# Editing a minibinder against lysyl-tRNA synthetase

The binder covered a mostly helical surface of a class 2 lysyl-tRNA synthetase from Ectothiorhodospira, where leucines and aromatic rings lie among charged and polar side chains. Structures and binding outcomes alike were computed, not measured.

Target sequence, possibly a single domain: MDKSRLYRHAKELRQQSTDAENLLWYHLRGRRMWGLKFRRQKVIGPYIVDFVCIEAGLIIEADGGQHADRCLRDSERSAFLEQRGFEVLRFWNHEILLETECVLRQIWEVLDRRG

Starting binder, 94 residues: RSAFDELLASLRENSPEDRWVVELVRRKRKYKAVFREVVRENPARFAEALESSSPEELLEAAAKLDISPERRREFESFVELVPPGQFERFLRAD

Co-folded model of the target and the binder:
């Protein structure tokens, strides 16, 4: 892979992460889901979570597909947050961008169950 | 009419302040469609790359195709969006 292609690849990955997070936020902001307040980039313990609804105890994380070697750290993060009463939903960026309705339905249904 | 159906309707709203959402979703769907078309038009060329599910091999297989620069960029954008191991799921019917 030449340097032009590598640079374009890295730039696209950053843009996809930004796009996925912004698309999720668009649907979570303004109490759009069940009238519930979501916050973005919230500190909980030693972690910064992508999205959280404190009232429902739900954390939502957007994740890139290149994290296979970080499974242990993700387990420790989830265990910490779950010990504090949060349920953690994780979605890959490509799921958010390519299967948006399925992602939104999952979030909607979890909130319904927890409310 | 469920409240979830009302949420989904906002994805299709075409107001000026929401246009970026509609355009983002349409663009990603276009990338998927172009990927499917290019692969289906050239099945032998992509067979090994799909079996390995390697982004690099998919890009190499596409490099010699005679397709427009726009279709090439859209194909490449899809390949970069999808993680290794996941490409075949997007070739299934619906």
């Amino acid at each position: 892979m030449d340097k032009s292609r590598l640079y374009r690849h890295a730039k696209e990955l950053r843009q996809q992460s930004t796009d996925a997070e912004n698309l999720l936020w668009y649907h979570l902001r303004g109490r759009r889901m069940w009238g519930l307040k979501f916050r973005r980039q919230k500190v909980i313990g030693p972690y910064i979570v992508d999205f959280v609804c404190i009232e429902a105890g739900l954390i939502i994380e957007a994740d890139g597909g290149q994290h296979a070697d970080r499974c242990l750290r993700d387990s420790e993060r989830s265990a910490f947050l779950e010990q504090r009463g949060f349920e953690v939903l994780r979605f890959w960026n490509h799921e958010i961008l390519l299967e948006t309705e399925c992602v939104l339905r999952q979030i909607w249904e979890v909130l319904d169950r927890r409310g | 009419r469920s409240a979830f159906d009302e949420l989904l309707a906002s994805l299709r709203e075409n107001s000026p302040e929401d246009r970026w959402v509609v355009e983002l979703v349409r663009r990603k769907r276009k990338y998927k469609a172009v990927f499917r078309e290019v692969v289906r038009e050239n099945p032998a060329r992509f067979a090994e790359a799909l079996e390995s599910s390697s982004p690099e091999e998919l890009l190499e297989a596409a490099a010699k195709l005679d397709i427009s620069p726009e279709r090439r960029r859209e194909f490449e954008s899809f390949v970069e969006l999808v993680p290794p191991g996941q490409f075949e799921r997007f070739l299934r019917a619906d």

Each design edited the best binder so far, called the reference.

## Design 1

Tyrosine went in place of Phe90, which lay against target Leu98. In simulations, the variant bound far more favorably than the starting binder and became the reference. Tyr90 kept Leu98, reached target Glu99 and hydrogen-bonded to target His94. Its hydroxyl probably added a polar anchor while the ring preserved the packing.

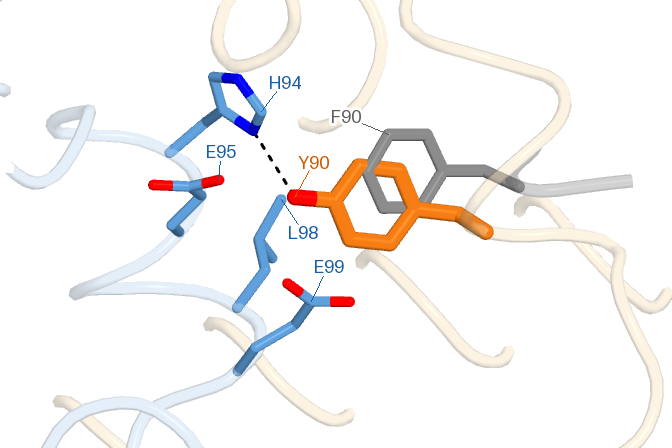
Tyrosine (orange) in place of Phe90 (gray), with target His94, Glu95, Leu98 and Glu99 (blue). Dashes in these pictures mark polar contacts in a single prediction; the text follows the consensus of the predictions, so the two can differ.

## Design 2

Leucine went in place of Phe4, which nestled against target Leu104, Arg105 and Trp108, and threonine in place of Val82, which grazed target His94 and Leu98. The predicted outcome was a large loss. Leu4 held no lasting contact, and Thr82 only brushed Leu98. Losing the ring seemed the likelier cause, though neither edit was tested alone.

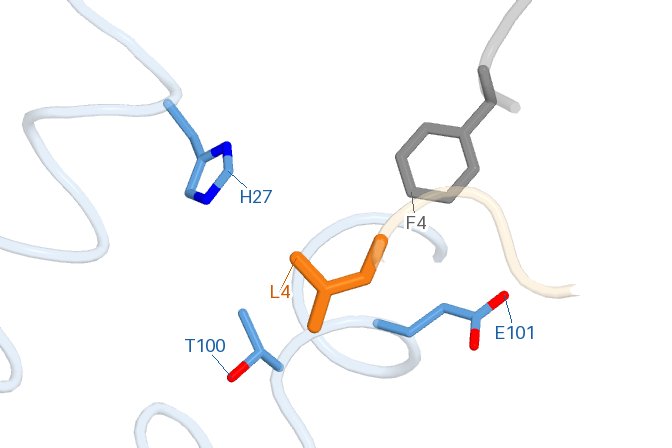
Leucine in place of Phe4, the old binder overlaid on the new pose, with target His27, Thr100 and Glu101.

## Design 3

Arginine went in place of Glu6, which had no stable contact, and leucine in place of Glu80, whose backbone hydrogen-bonded to target Gln16. Predicted affinity rose, and both edits entered the reference. Arg6 stayed unengaged, while Leu80 packed against target His9 and Glu12 and made a backbone hydrogen bond to target Gln66. Removing an acid near Glu12 may have eased repulsion, but the edits were not separated.

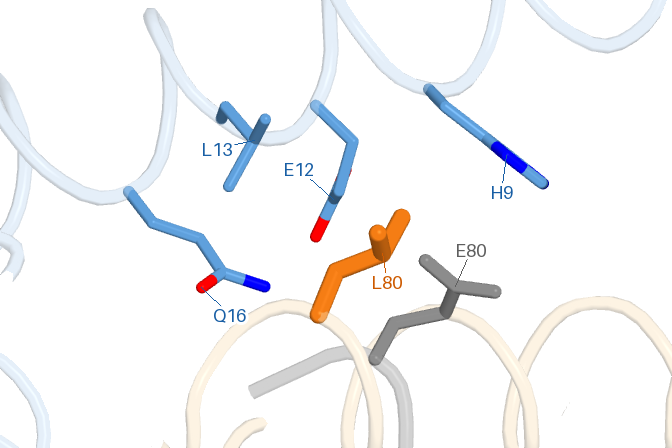
Leucine in place of Glu80, with target His9, Glu12, Leu13 and Gln16.

## Design 4

Aspartate went in place of Glu17, which had no persistent partner, and alanine in place of Pro83, which rested on target His94. With these edits applied, computed binding fell sharply. No reliable pose emerged, leaving no contacts to explain why.

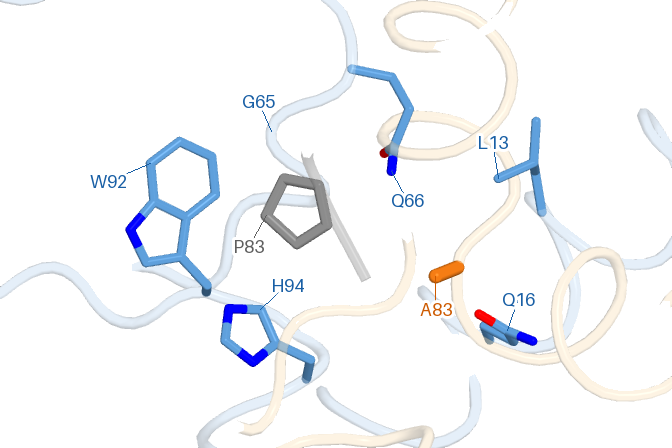
Alanine in place of Pro83, overlaid on the reference pose, with target Gly65, Gln66, Trp92 and His94.

## Design 5

Alanine went in place of both Val21, which touched target Tyr26, and Pro83, beside target His94. The modelled variant bound more favorably and became the reference. Ala21 kept Tyr26, while Ala83 met target Trp92 and formed a backbone hydrogen bond to His94. Unlike proline, alanine has a backbone NH to donate, which may have helped. Yet Ala83 also appeared in Design 4, so its value may depend on the accompanying edit.

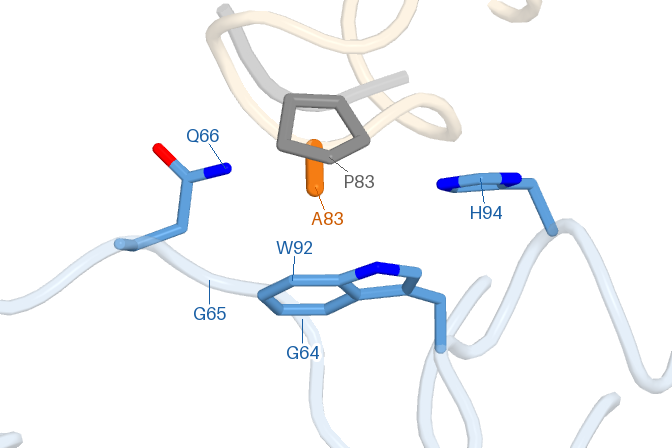
Alanine in place of Pro83, with target Gly64, Gly65, Gln66, Trp92 and His94.

## Design 6

Arginine went in place of Glu23, which made no regular contact with the target. The predicted result was a large loss. Arg23 found no partner either, but binder Glu17 lost a salt bridge to target Arg29, and binder Lys28 loosened from target Gln16 and Asp19. Reversing the charge may have disturbed the binder's second helix indirectly.

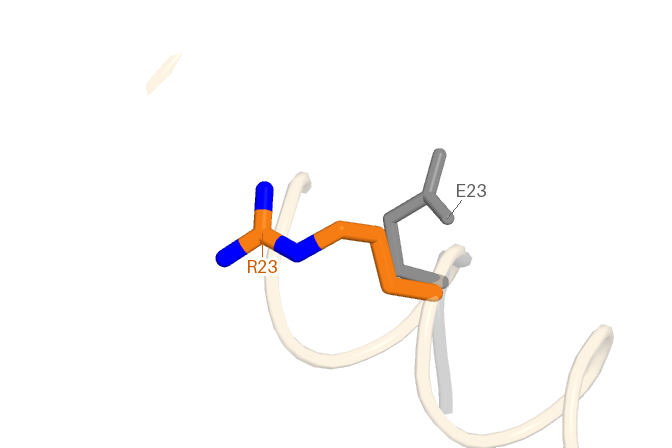
Arginine in place of Glu23, with no target residue close enough to draw.

## Design 7

Tyrosine went in place of Val25, which sat against target Leu23. The prediction was a loss of affinity. Tyr25 left Leu23 and only skimmed target Thr100 and Glu101, suggesting that the ring was too bulky for the space valine filled.

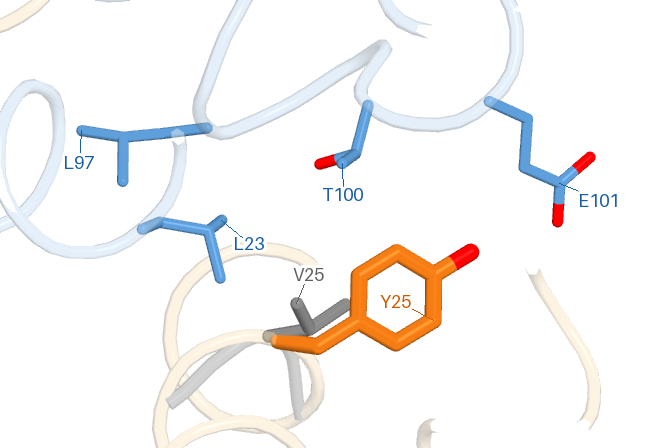
Tyrosine in place of Val25, with target Leu23, Leu97, Thr100 and Glu101.

## Design 8

Tyrosine again went in place of Val25, next to target Leu23, with tryptophan in place of Tyr31, which grazed target Gln16. Expected binding dropped steeply, and the complex had no dependable pose. Tyr25 was already suspect, but contacts could not explain the deeper loss.

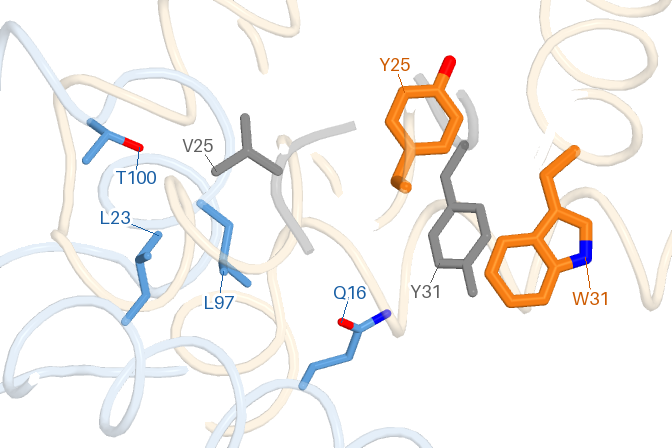
Tyrosine in place of Val25 and tryptophan in place of Tyr31, overlaid on the reference pose, with target Gln16, Leu23, Leu97 and Thr100.

## Design 9

Aspartate alone went in place of Glu17, which in this reference formed a salt bridge with target Arg29. In simulations, the variant bound about as well as the reference, which was retained. The shorter acid gave up the bridge and merely brushed target Tyr26, so that ion pair apparently mattered little.

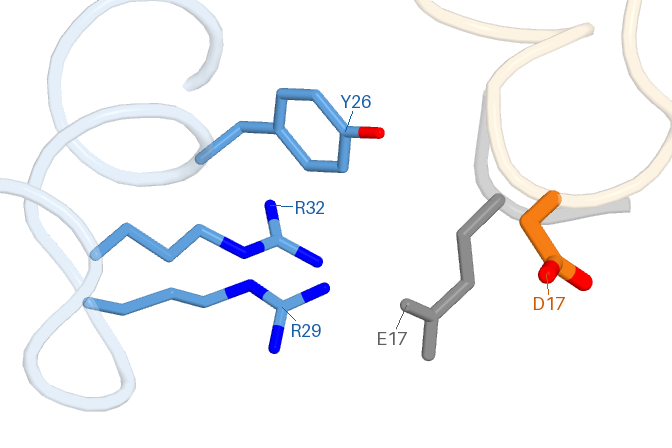
Aspartate in place of Glu17, with target Tyr26, Arg29 and Arg32.

## Design 10

Asparagine went in place of Arg1, which skimmed target Arg105, and methionine in place of Leu80, which lay across target His9, Glu12 and Leu13. The predicted outcome was a wash, and neither edit was kept. Asn1 had no lasting contact, and Met80 covered the same patch as leucine, suggesting that either nonpolar chain suited it.

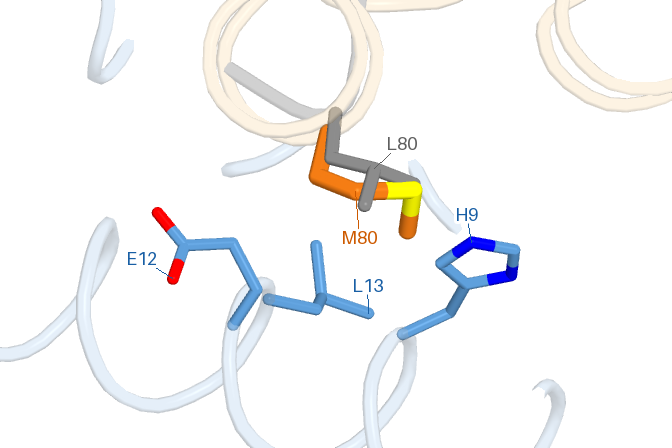
Methionine in place of Leu80, with target His9, Glu12 and Leu13.

## Design 11

Alanine went in place of Lys28, and tryptophan in place of Tyr31, at the fringe of target Gln16. The lysine had hydrogen-bonded to Gln16, formed a salt bridge with target Asp19 and leaned on target Leu97. Predicted affinity was essentially unchanged, so the reference stood. Ala28 touched target Leu98, Trp31 settled against Gln16, and binder Arg27 took over the bridge to Asp19, perhaps compensating.

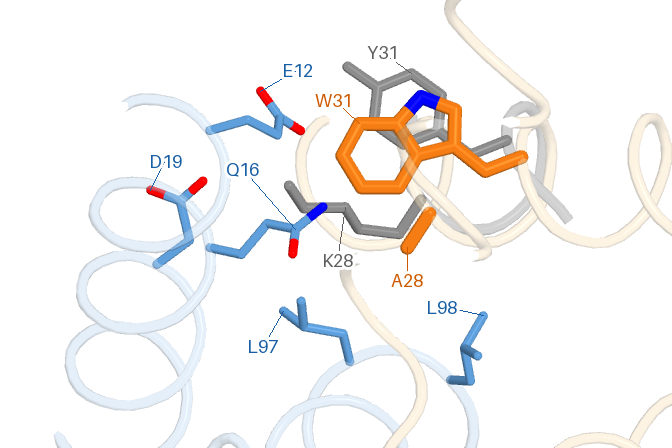
Alanine in place of Lys28 and tryptophan in place of Tyr31, with target Gln16, Asp19, Leu97 and Leu98.

## Design 12

Phenylalanine went in place of Lys28, the partner of target Gln16, Asp19 and Leu97. Computed binding stayed about flat, and the edit was set aside. Phe28 packed against Gln16 and Leu97 without the polar bonds, implying that a charge here was optional.

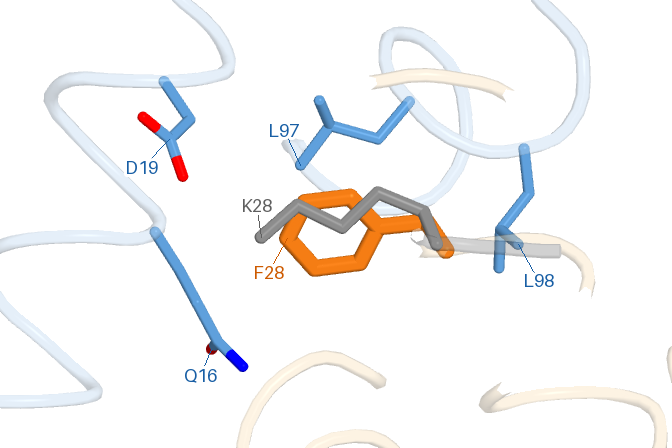
Phenylalanine in place of Lys28, with target Gln16, Asp19, Leu97 and Leu98.

## Design 13

Phenylalanine went in place of Trp20, which spanned target Asn22, Leu23 and Tyr26. The modelled variant bound far less favorably than the reference. Phe20 retained only a glancing touch on Asn22, probably because the smaller ring could not cover the same surface.

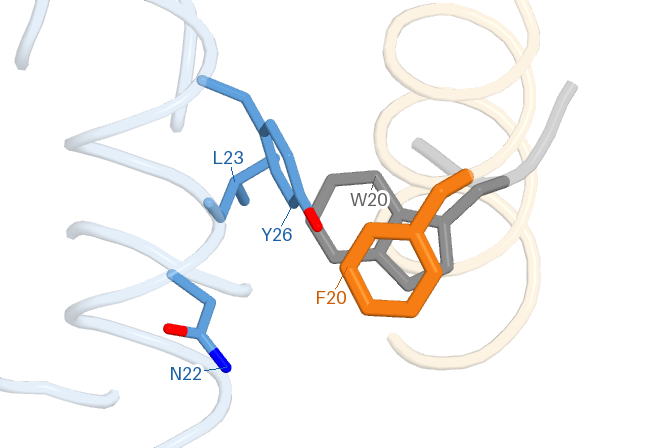
Phenylalanine in place of Trp20, with target Asn22, Leu23 and Tyr26.

## Design 14

Tyrosine went in place of Glu76, which lightly touched target His9. The predicted outcome was a large loss, with no trustworthy pose. So marginal an original contact did not explain the result.

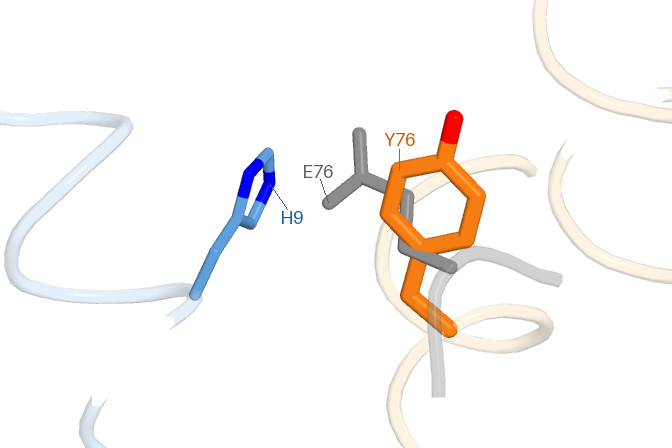
Tyrosine in place of Glu76, overlaid on the reference pose, with target His9.

## Design 15

Aspartate went in place of Glu17, the partner of target Arg29, and glycine in place of Ser77, which hydrogen-bonded to target Glu12 and, through its backbone, Gln16. The prediction showed no real change in affinity, and the reference remained. Asp17 grazed target Tyr26, and Gly77 kept the backbone bond, so the serine hydroxyl appeared dispensable.

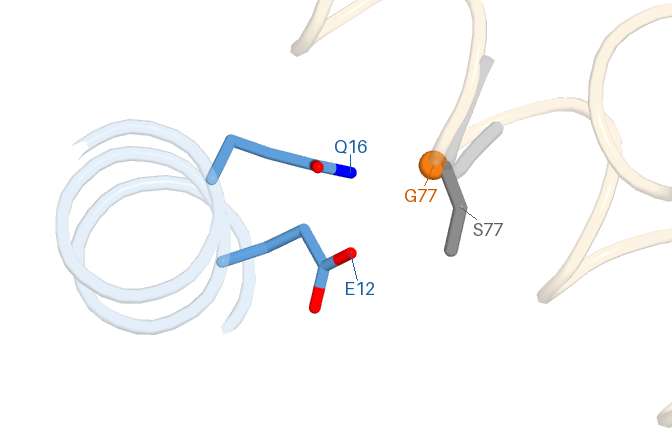
Glycine in place of Ser77, with target Glu12 and Gln16.

## Design 16

Proline went in place of the binder's Arg29, which brushed target Leu98. Expected binding fell sharply. Pro29 still brushed Leu98, but binder Glu17 and Lys28 lost contacts along the same helix. Proline interrupts helical hydrogen bonding and probably distorted this segment.

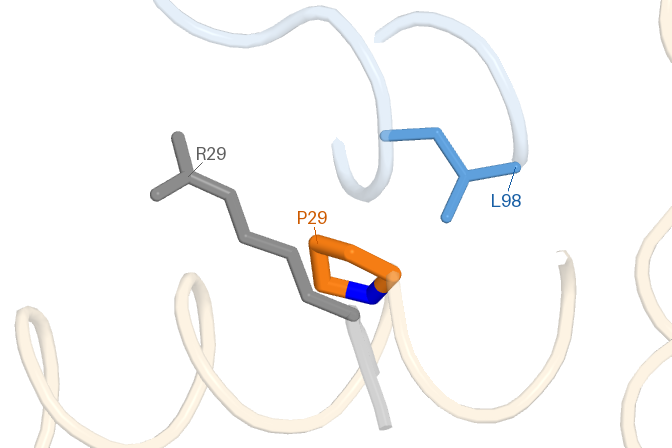
Proline in place of binder Arg29, with target Leu98.

## Design 17

Tyrosine went in place of Val25, against target Leu23, and glycine in place of Ser77, bonded to target Glu12 and Gln16. In simulations, the variant bound far less favorably than the reference. The pose shifted, Tyr25 only skimmed target Thr100, and Gly77 kept just its backbone bond to Gln16. Since Design 15 tolerated glycine, tyrosine was the likelier cause, though the pair fared worse than tyrosine alone.

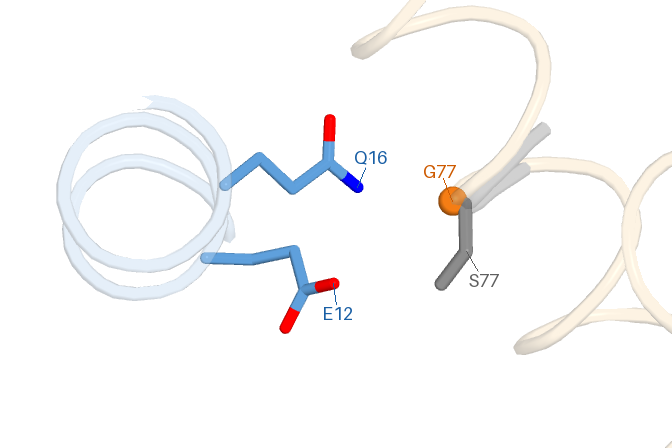
Glycine in place of Ser77, with target Glu12 and Gln16.

## The resulting binder

Design 5 was the best overall, predicted to bind far better than the start through a confidently modelled interface. It carried Arg6, Ala21, Leu80, Ala83 and Tyr90.

Final sequence: RSAFDRLLASLRENSPEDRWAVELVRRKRKYKAVFREVVRENPARFAEALESSSPEELLEAAAKLDISPERRREFESFVLLVAPGQFERYLRAD

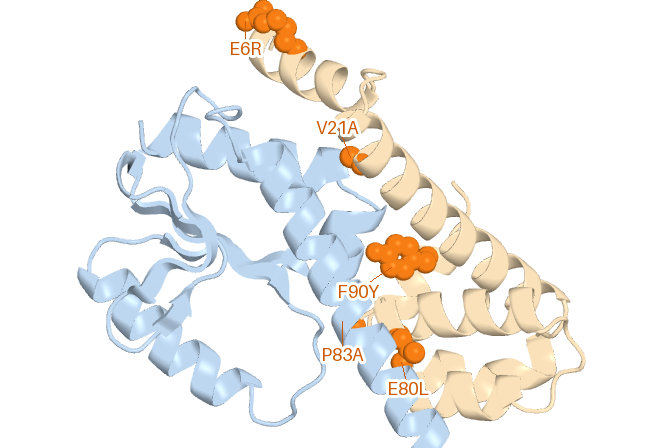
The final complex, with the target pale blue, the binder pale orange and the changed side chains as orange spheres.

## What this target wants

The predictions favored aromatic anchors on the binder: tyrosine at 90 against target His94, Leu98 and Glu99, tryptophan at 20 across target Asn22, Leu23 and Tyr26, and probably phenylalanine at 4 against target Leu104, Arg105 and Trp108. Compact valine suited position 25, beside target Leu23. With less certainty, they favored leucine or methionine at 80, over target His9, Glu12 and Leu13, and alanines at 21 and 83 together. Binder Leu24, Phe78 and Leu81 covered target Leu97 and Leu98 but were never edited.

The polar side-chain bonds from binder positions 17, 28 and 77 appeared replaceable. The predictions argued against shrinking the anchor rings, tyrosine at 25 or 76, arginine at 23, and proline within the helix at 29.